Student: The site on this DUF4873 domain-containing protein from Nocardia looks awkward. Acids, arginines and exposed greasy or aromatic side chains sit close together, so a binder must match charges and cover nonpolar surface at once. Here are the two chains.

Target sequence: MRRHGRPKPHHFDITVAADRHPDHDYTGPAVLDLPGAEYSVLATLTGHLDPIDGRYHWYGRLDPTETTTLPEPTRASAFLVLPGREPAAAHLTERDPWGNLRVTGIGTPPFALEA

Starting binder: NRRREILKEIYYELLDLIEVYKYPYRYYRSKRERLEAAGFGGAEVEEIERRFKYIIIELYILKARVRFIAANQ

Backbone model:
């Protein structure tokens, strides 16, 4: 697998025009699938191949759509589903003060890994 | 609120950095004995581990501060 673009985005880059590197691998609609509930969210996701375990680690932010309030994370099973793709097992780690959820996962990510 | 959006961007950048930098810290912490057996000096391994530990600690401190500021706006 090859991931273009970076060990890290240019977070400290002061060159405005050169700052157009992608900061994430997916931004778009998704469904957060929890026991007894589904939430339409806007997902902003990225990840990296972890050299220690040889597995892909992915993570990001889930924003509520419109007036929906996202729940506080529990230890219940969670899945993240992008349009037209297989569900990915996910972990919710916190709900932030902005009302978004932090999501992480290991293994095949919910988004496409293209070179 | 533009300030609040900037804080959110910073917060998630810190979270993503934590995901990336935890590998070097985990590697040296979990492999100390094997590295020393392979000929790396104990002081060298300790210095590398300490530097990555410091980076992770500072990232968590910044994360907590940004979260606190955001929660009080």
């Amino acid at each position: 697998m090859r991931r273009h673009g970076r060990p890290k985005p240019h977070h400290f880059d002061i060159t405005v025009a050169a700052d157009r590197h992608p900061d994430h691998d997916y931004t778009g609609p998704a469904v957060l699938d929890l026991p007894g509930a589904e939430y339409s969210v806007l997902a902003t996701l990225t990840g990296h191949l972890d050299p220690i375990d040889g597995r892909y680690h992915w993570y990001g932010r889930l924003d509520p759509t419109e007036t929906t309030t996202l729940p506080e994370p529990t230890r219940a099973s969670a899945f993240l589903v992008l349009p037209g793709r297989e569900p990915a097992a996910a972990h919710l780690t916190e709900r932030d003060p902005w009302g978004n959820l932090r999501v992480t996962g290991i293994g095949t990510p919910p988004f496409a890994l293209e070179a | 609120n533009r300030r609040r959006e900037i804080l959110k961007e910073i917060y998630y950048e810190l979270l993503d950095l934590i995901e990336v930098y935890k590998y070097p810290y985990r590697y040296y912490r979990s492999k100390r004995e094997r590295l020393e057996a392979a000929g790396f000096g104990g002081a060298e391994v300790e210095e590398i581990e300490r530097r990555f530990k410091y980076i992770i600690i500072e990232l968590y401190i910044l994360k907590a501060r940004v979260r606190f500021i955001a929660a009080n706006q």

Tutor: The binder's first helix holds every position up to 34 that we'll discuss, and its second holds those from 44 on; 40 is in the loop between. Everything said here about structure or binding comes from a prediction model, not from a laboratory. A variant predicted to be better becomes the reference; otherwise the reference stays.

Student: Would ordering R to Y at position 34 with F to Y at position 52 give a better binder than the starting design?

Tutor: Yes, a better binder is predicted, so this variant becomes the reference. Neither position steadily touches the target before or after the change, so the contacts don't explain the gain.

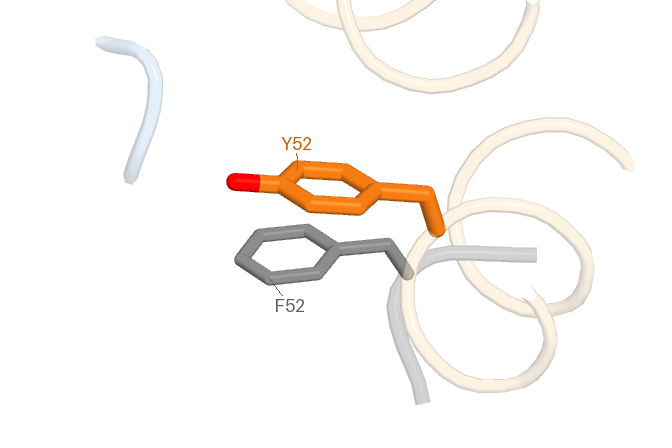
F to Y at position 52, old side chain gray and new one orange; no target residue (blue elsewhere) is close enough to be drawn. In every panel, a dashed line is a polar contact in that particular model; the text goes by what most predictions agree on, which may be fewer bonds.

Student: If E to K at position 13 and V to I at position 20 were made, would you call the result stronger or weaker?

Tutor: Neither; it is predicted to be comparable, and the reference stays. E13 sits near the target's D23, a like charge. K13 removes that clash but only grazes the target's D19 and H21, which may be why little changes. I20, like V20, just brushes the target's H48 and Y59.

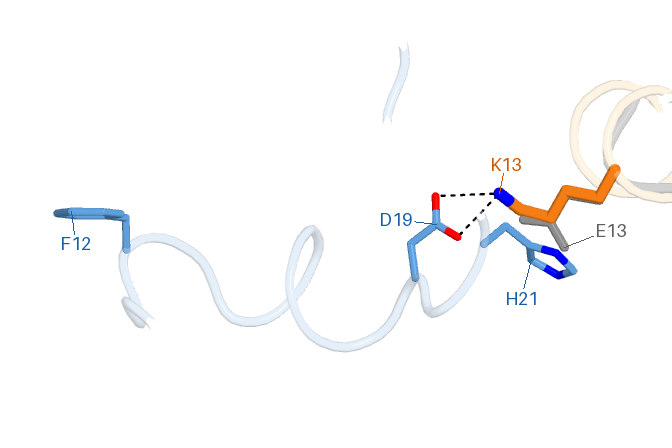
E to K at position 13, with the target's F12, D19 and H21.

Student: Rate L to E at position 15, V to I at 20, K to L at 31 and E to F at 44 as positive, negative or null for affinity.

Tutor: Strongly negative, by prediction. L15 lies against the target's R102 and bonds to it through its backbone. E15 keeps both and adds a salt bridge, but it also sits near the target's E94, and that repulsion may offset the gain. I20 and L31 make only faint contacts, and F44 makes none. The pose also shifts, and R4 loses its backbone hydrogen bond to the target's W98. With four substitutions together, none can be singled out.

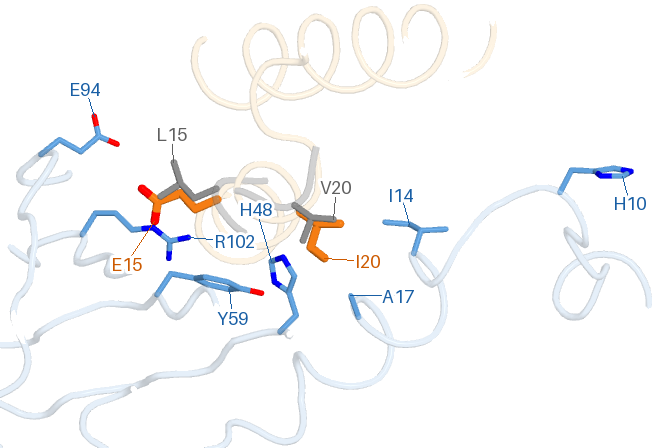
L to E at position 15 and V to I at position 20, near the target's H48, Y59, E94 and R102.

Student: Would ordering Y to W at position 27 and R to D at position 67 give a better binder?

Tutor: No, a much worse one is predicted. W27 still covers the target's I52, as Y27 does. R67 forms a salt bridge with the target's E94, bonds to the backbone of its R95 and rests on its P97; D67 merely skims P97. An acid cannot pair with E94, a likely part of the loss. R4 also gives up its hydrogen bonds to the target's P97 and W98.

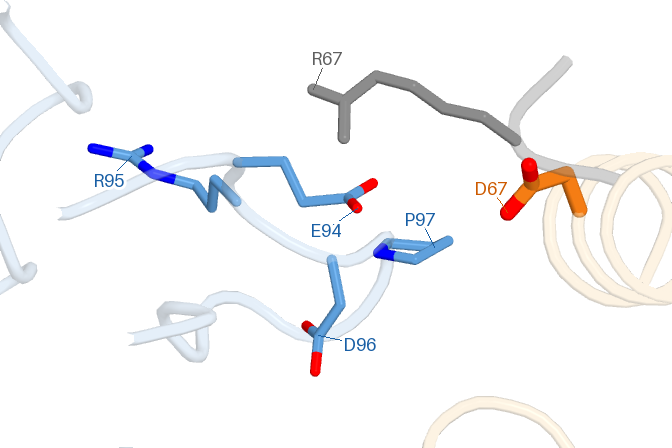
R to D at position 67, with the target's E94, R95, D96 and P97.

Student: If K to W at position 8, Y to M at 12, Y to L at 27 and K to N at 63 were made, would the result be stronger or weaker?

Tutor: Much weaker, by prediction. The model cannot place this variant reliably, so its new contacts can't be read. In the reference, K8 covers the target's W98, Y12 hydrogen-bonds to its D96, Y27 covers its I52, and K63 pairs with its E94. Uncharged N63 could not keep that salt bridge, which may contribute.

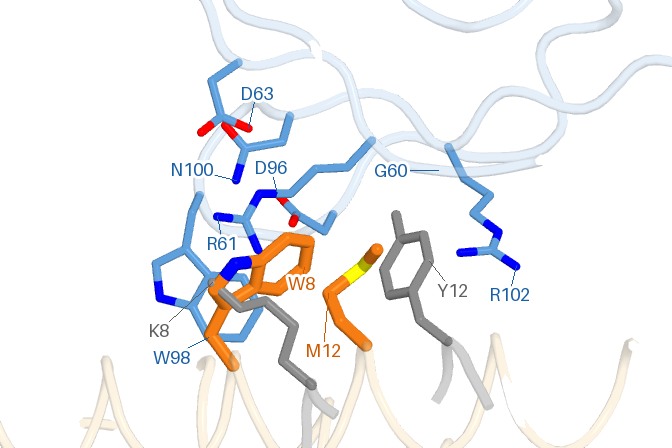
K to W at position 8 and Y to M at position 12, near the target's R61, D96 and W98.

Student: Rate L to A at position 7, V to D at 45, I to Y at 61 and A to F at 70.

Tutor: Negative, most likely. L7 rests on the target's W98, whereas A7 scarcely reaches it; the smaller side chain probably covers less of that ring. F70 keeps A70's contact with W98 but loses the one with the target's P97. Positions 45 and 61 touch nothing either way. R4's hydrogen bonds to P97 and W98 disappear too, so the blame is shared.

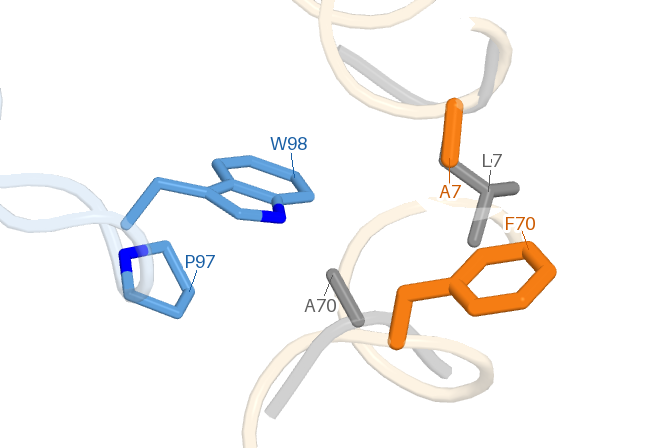
L to A at position 7 and A to F at position 70, with the target's P97 and W98.

Student: Would ordering K to N at position 8, D to E at 16, Y to M at 21 and R to P at 67 give a better binder?

Tutor: No, a much worse binder is predicted, again without a trustworthy placement. In the reference, D16 pairs with the target's R102 and lies against its Y59, Y21 bonds to the backbone of its H10 and H11, and R67 pairs with its E94. K8 covers its W98. Proline has no charge to offer E94, one plausible cost among several.

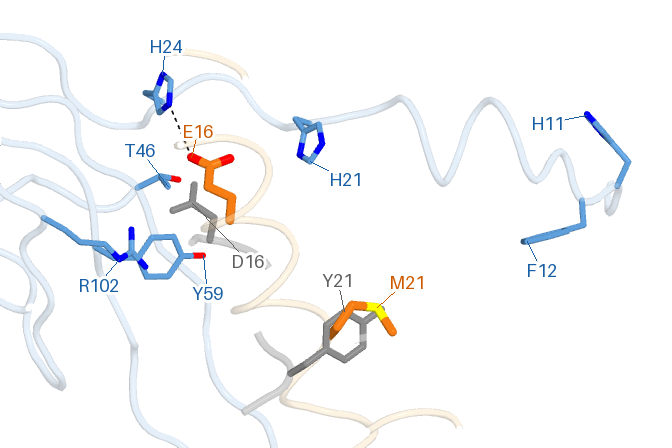
D to E at position 16 and Y to M at position 21, near the target's H11, Y59 and R102.

Student: If L to E at position 15, V to I at 20, Y to H at 23 and K to L at 63 were made, stronger or weaker?

Tutor: Weaker, by prediction. H23 keeps Y23's contacts with the target's I52, D53 and H57 and gains a hydrogen bond to its D50. I20 now settles on its H48, and E15 pairs with its R102. Against that, L63 loses the salt bridge with its E94, which a nonpolar side chain cannot make, and L7 leaves its W98 as the pose shifts. The losses may outweigh the gains, but the substitutions aren't separated.

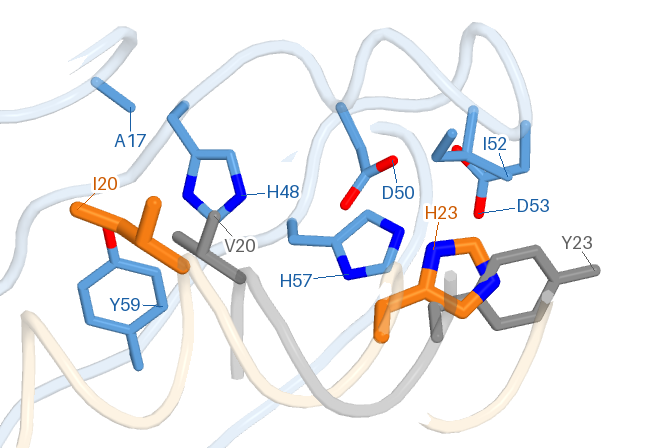
Y to H at position 23 and V to I at position 20, near the target's H48, D50, I52 and H57.

Student: Rate L to Q at positions 15 and 17.

Tutor: Strongly negative, most likely. Q15 still touches the target's R102 but loses the backbone hydrogen bond; position 17 has no steady contact either way. After a shift in pose, Y12 bonds to the target's N100 and E19 pairs with R102, but L7 loses W98 and Y11 loses E94. Losing nonpolar cover on W98 may cost more than the new polar contacts return.

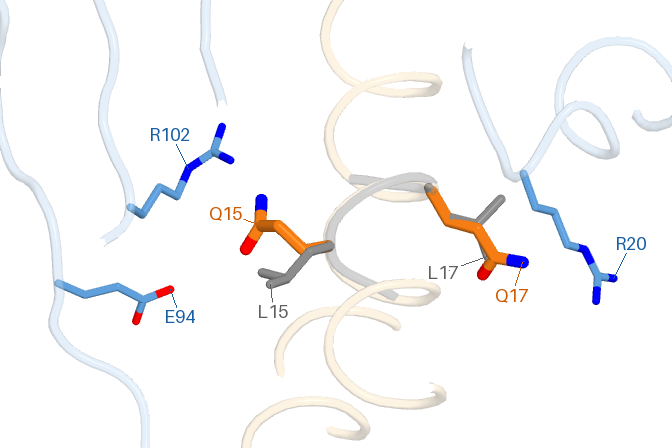
L to Q at positions 15 and 17, the old binder laid onto the new pose, with the target's R20, E94 and R102.

Student: Would ordering E to L at position 13, Y to R at 23, Y to R at 27 and K to I at 63 give a better binder?

Tutor: No, a much worse one is predicted. None of the new side chains holds a steady contact. Y23 had covered the target's I52, D53 and H57, Y27 its I52, and K63 had paired with its E94. Charged arginine probably suits nonpolar I52 less well than tyrosine's ring, though the four changes can't be weighed separately.

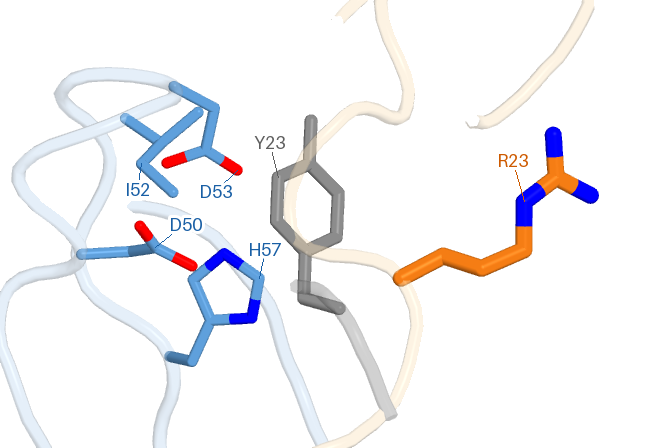
Y to R at position 23, with the target's D50, I52, D53 and H57.

Student: If D to N at position 16, Y to T at 23, S to G at 30 and K to L at 31 were made, stronger or weaker?

Tutor: Stronger, by prediction, so this becomes the reference. N16 keeps contact with the target's Y59 and trades the salt bridge with R102 for a hydrogen bond. T23 gives up H57 but keeps I52 and D53 and bonds to D50; a small polar side chain seems to suit that acid. G30 and L31 brush I52. The pose shifts, with V20 now on the target's H48 and Y34 replacing Y27 on I52. The credit belongs to the set.

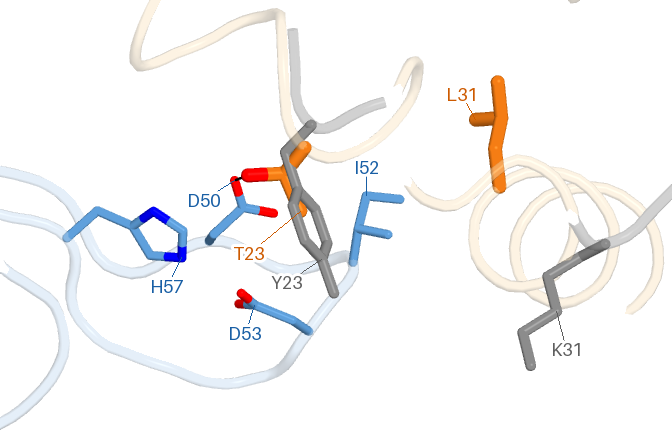
Y to T at position 23 and K to L at position 31, with the target's D50, I52, D53 and H57.

Student: Rate K to S at position 8, Y to H at 11, V to N at 20 and R to L at 67.

Tutor: Strongly negative, most likely. S8 keeps the target's W98 but leaves R61. H11 loses Y11's hydrogen bond to E94, and L67 loses R67's salt bridge to the same acid, though it still covers P97. N20 swaps contact with H48 for a hydrogen bond to Y59. Leaving E94 without these partners is a likely cost. Y12 also moves from the target's D96 to its T44 and G60.

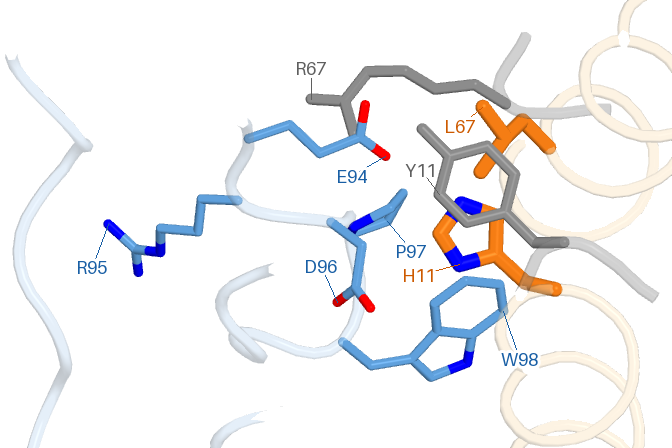
Y to H at position 11 and R to L at position 67, near the target's E94, D96, P97 and W98.

Student: Would ordering L to S at position 15, F to M at 40, R to I at 51 and R to I at 65 give a better binder?

Tutor: Yes, a better binder is predicted, and it becomes the reference. S15 keeps both the backbone hydrogen bond and the contact with the target's R102, so leucine's bulk seems unnecessary there. The other three positions touch nothing before or after. The pose shifts: Y11 gains the target's D96 and P97, and Y12 its T44, while R4 loses its hydrogen bonds. The contacts don't show which substitution helps.

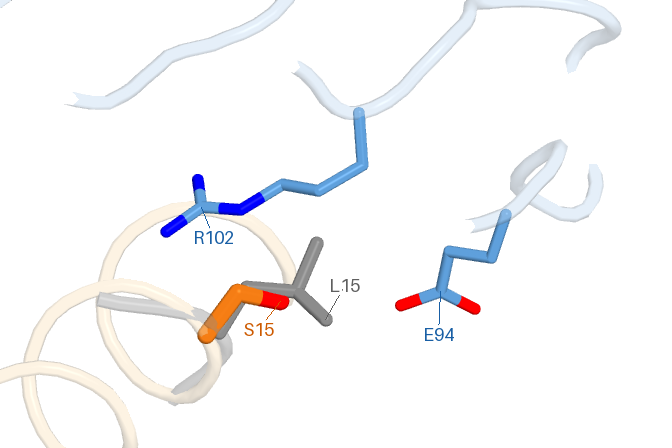
L to S at position 15, the old binder laid onto the new pose, with the target's E94 and R102.

Student: If R to Q at position 4, L to K at 7, E to H at 9 and E to K at 19 were made, stronger or weaker?

Tutor: Much weaker, by prediction. E9 hydrogen-bonds to the target's H24 and pairs with its R61; H9 does neither, probably because it lacks glutamate's negative charge. Q4 only skims W98, while K7 still covers it. K19 keeps Y59 but exchanges T104 for H57. Which change hurts most is unresolved.

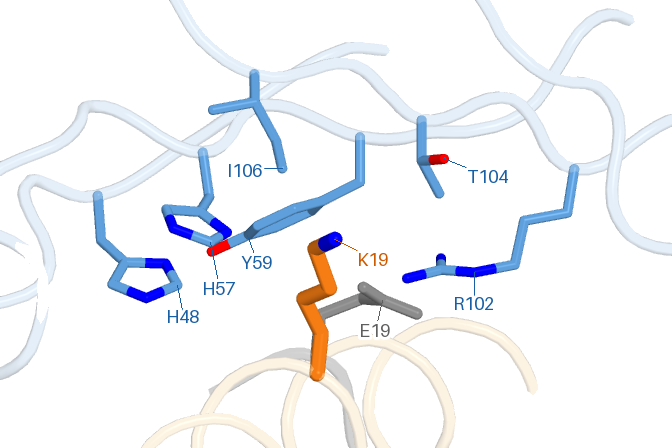
E to K at position 19, near the target's H57, Y59 and T104.

Student: Rate R to L at position 4, L to F at 7, E to R at 9 and R to K at 67.

Tutor: Negative, most likely. L4 hardly meets the target's W98, and F7 misses it. R9 finds the target's D23 but loses H24 and R61; two arginines repel, so that pairing could not survive. K67 stays on P97 yet no longer pairs with E94. Y11 loses E94 as well, while Y12 gains D96 and W98.

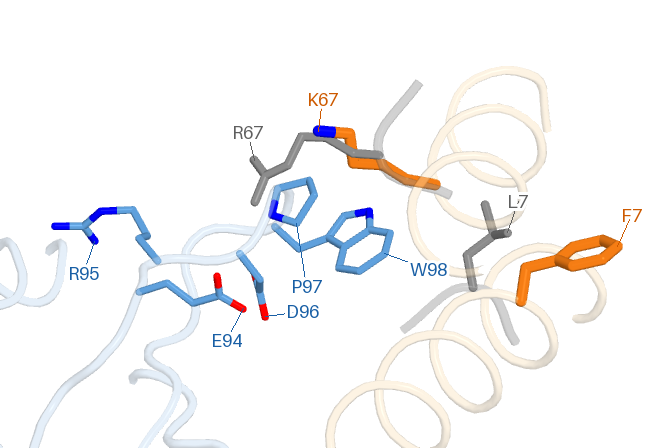
R to K at position 67 and L to F at position 7, near the target's E94, P97 and W98.

Student: Would ordering Y to W at position 11, N to D at 16, T to I at 23 and Y to R at 60 give a better binder?

Tutor: No, a much worse one is predicted. W11 keeps the target's D96, P97 and W98 but loses E94. D16 stays on Y59 and pairs with R102. I23 loses D50, I52 and D53 altogether; its nonpolar side chain cannot hydrogen-bond to D50, a probable factor. Position 60 has no contact either way.

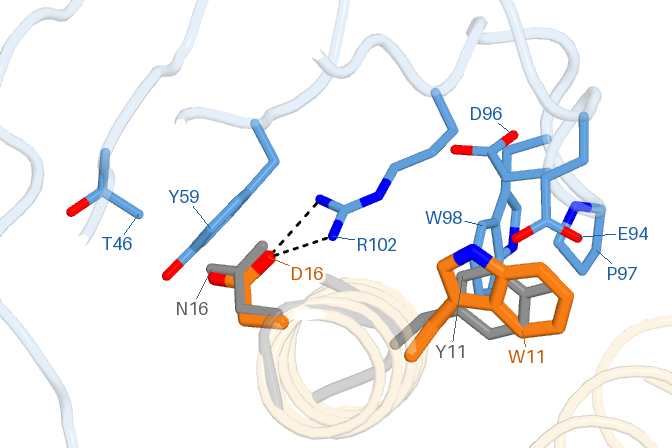
Y to W at position 11 and N to D at position 16, near the target's Y59, E94, W98 and R102.

Student: If S to E at position 15, N to D at 16, T to Y at 23 and E to R at 33 were made, stronger or weaker?

Tutor: Much weaker, by prediction. E15 pairs with the target's R102 but loses the backbone hydrogen bond and sits near E94, where like charges probably count against it. D16 slips away from Y59 and R102. Y23 bonds to H48 and still touches D50, but leaves I52 and D53. Position 33 is out of contact. L7 also loses W98 as the pose shifts.

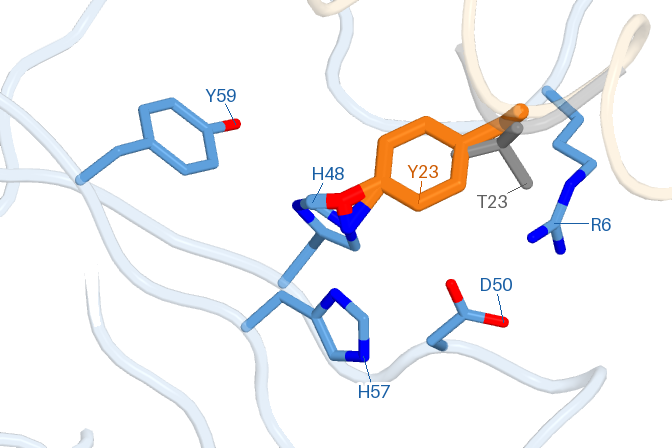
T to Y at position 23, the old binder laid onto the new pose, near the target's H48, D50 and Y59.

Student: Rate R to L at position 4, E to Q at 9, L to F at 17 and R to P at 67.

Tutor: Negative, most likely. Q9 loses the target's H24 and R61; being uncharged, it cannot form the salt bridge. P67 keeps P97 but not E94, L4 just grazes W98, and F17 loses a faint touch on A17. Y12 gains D96, W98 and N100, while L7 leaves W98 and Y11 leaves E94.

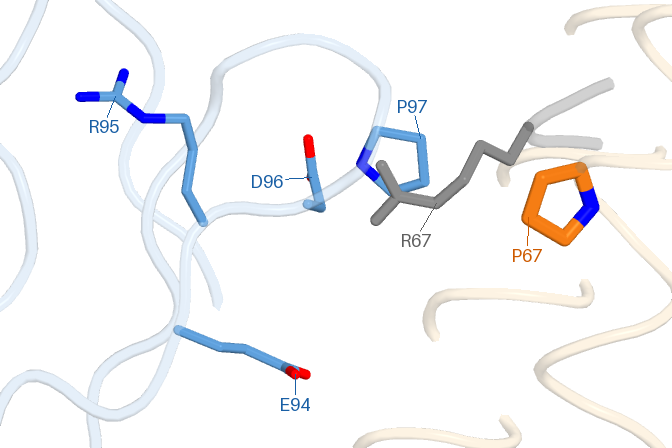
R to P at position 67, with the target's E94, R95, D96 and P97.

Student: Would ordering R to Y at position 4 and L to F at position 17 give a better binder?

Tutor: No, a worse binder is predicted. Y4 looks good locally: it stays on the target's W98 and adds a hydrogen bond. F17 loses L17's slight contact with A17. But the pose shifts, and L7 leaves W98 while Y11 leaves E94, which may outweigh what Y4 gains. The pair isn't separated.

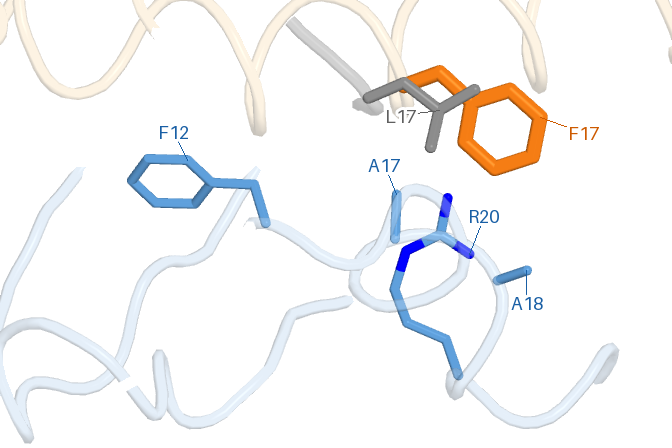
L to F at position 17, with the target's F12, A17, A18 and R20.

Student: So which design comes out best overall?

Tutor: The reference that took in L to S at position 15 and its three companions, on top of the two earlier improved sets. It is predicted to bind far better than the starting design, with a confidently modelled interface.

Final binder: NRRREILKEIYYELSNLIEVYKTPYRYYRGLREYLEAAGMGGAEVEEIERIYKYIIIELYILKAIVRFIAANQ

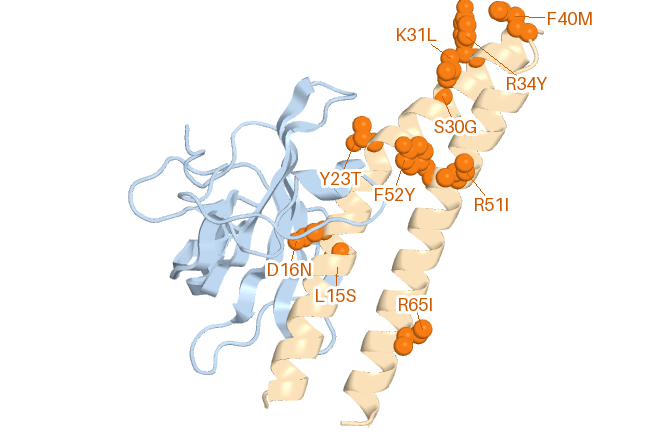
The whole final complex, target pale blue and binder pale orange, with the side chains that differ from the start as orange spheres.

Student: What does this target want from a binder, then?

Tutor: The predictions favor nonpolar cover on the target's W98, with L7 at its center and R4, K8, Y11 and A70 around it. They favor basic side chains at 63 and 67 facing E94. Every replacement tried at either position came in a losing set, and even K67 lost the salt bridge. Y11 also bonds to E94, and neither H nor W kept that.

Toward the target's R61, an acid at position 9 looks right; H, R and Q all lost the pairing. Near R102, small or polar S15 and N16 suit the best design, while E15 recurs in losing sets, perhaps because E94 is close by. At position 23, T reaches D50 while still covering I52; R and I lost contact there.

Avoid acids facing E94, trimming L7, and trading a charged partner for a neutral one. Keep some doubt, though: most substitutions were tested in groups, so these are patterns rather than isolated effects. Some predicted gains also came with changes that never touch the target, such as Y34 and Y52 when first introduced, and the contacts leave those unexplained.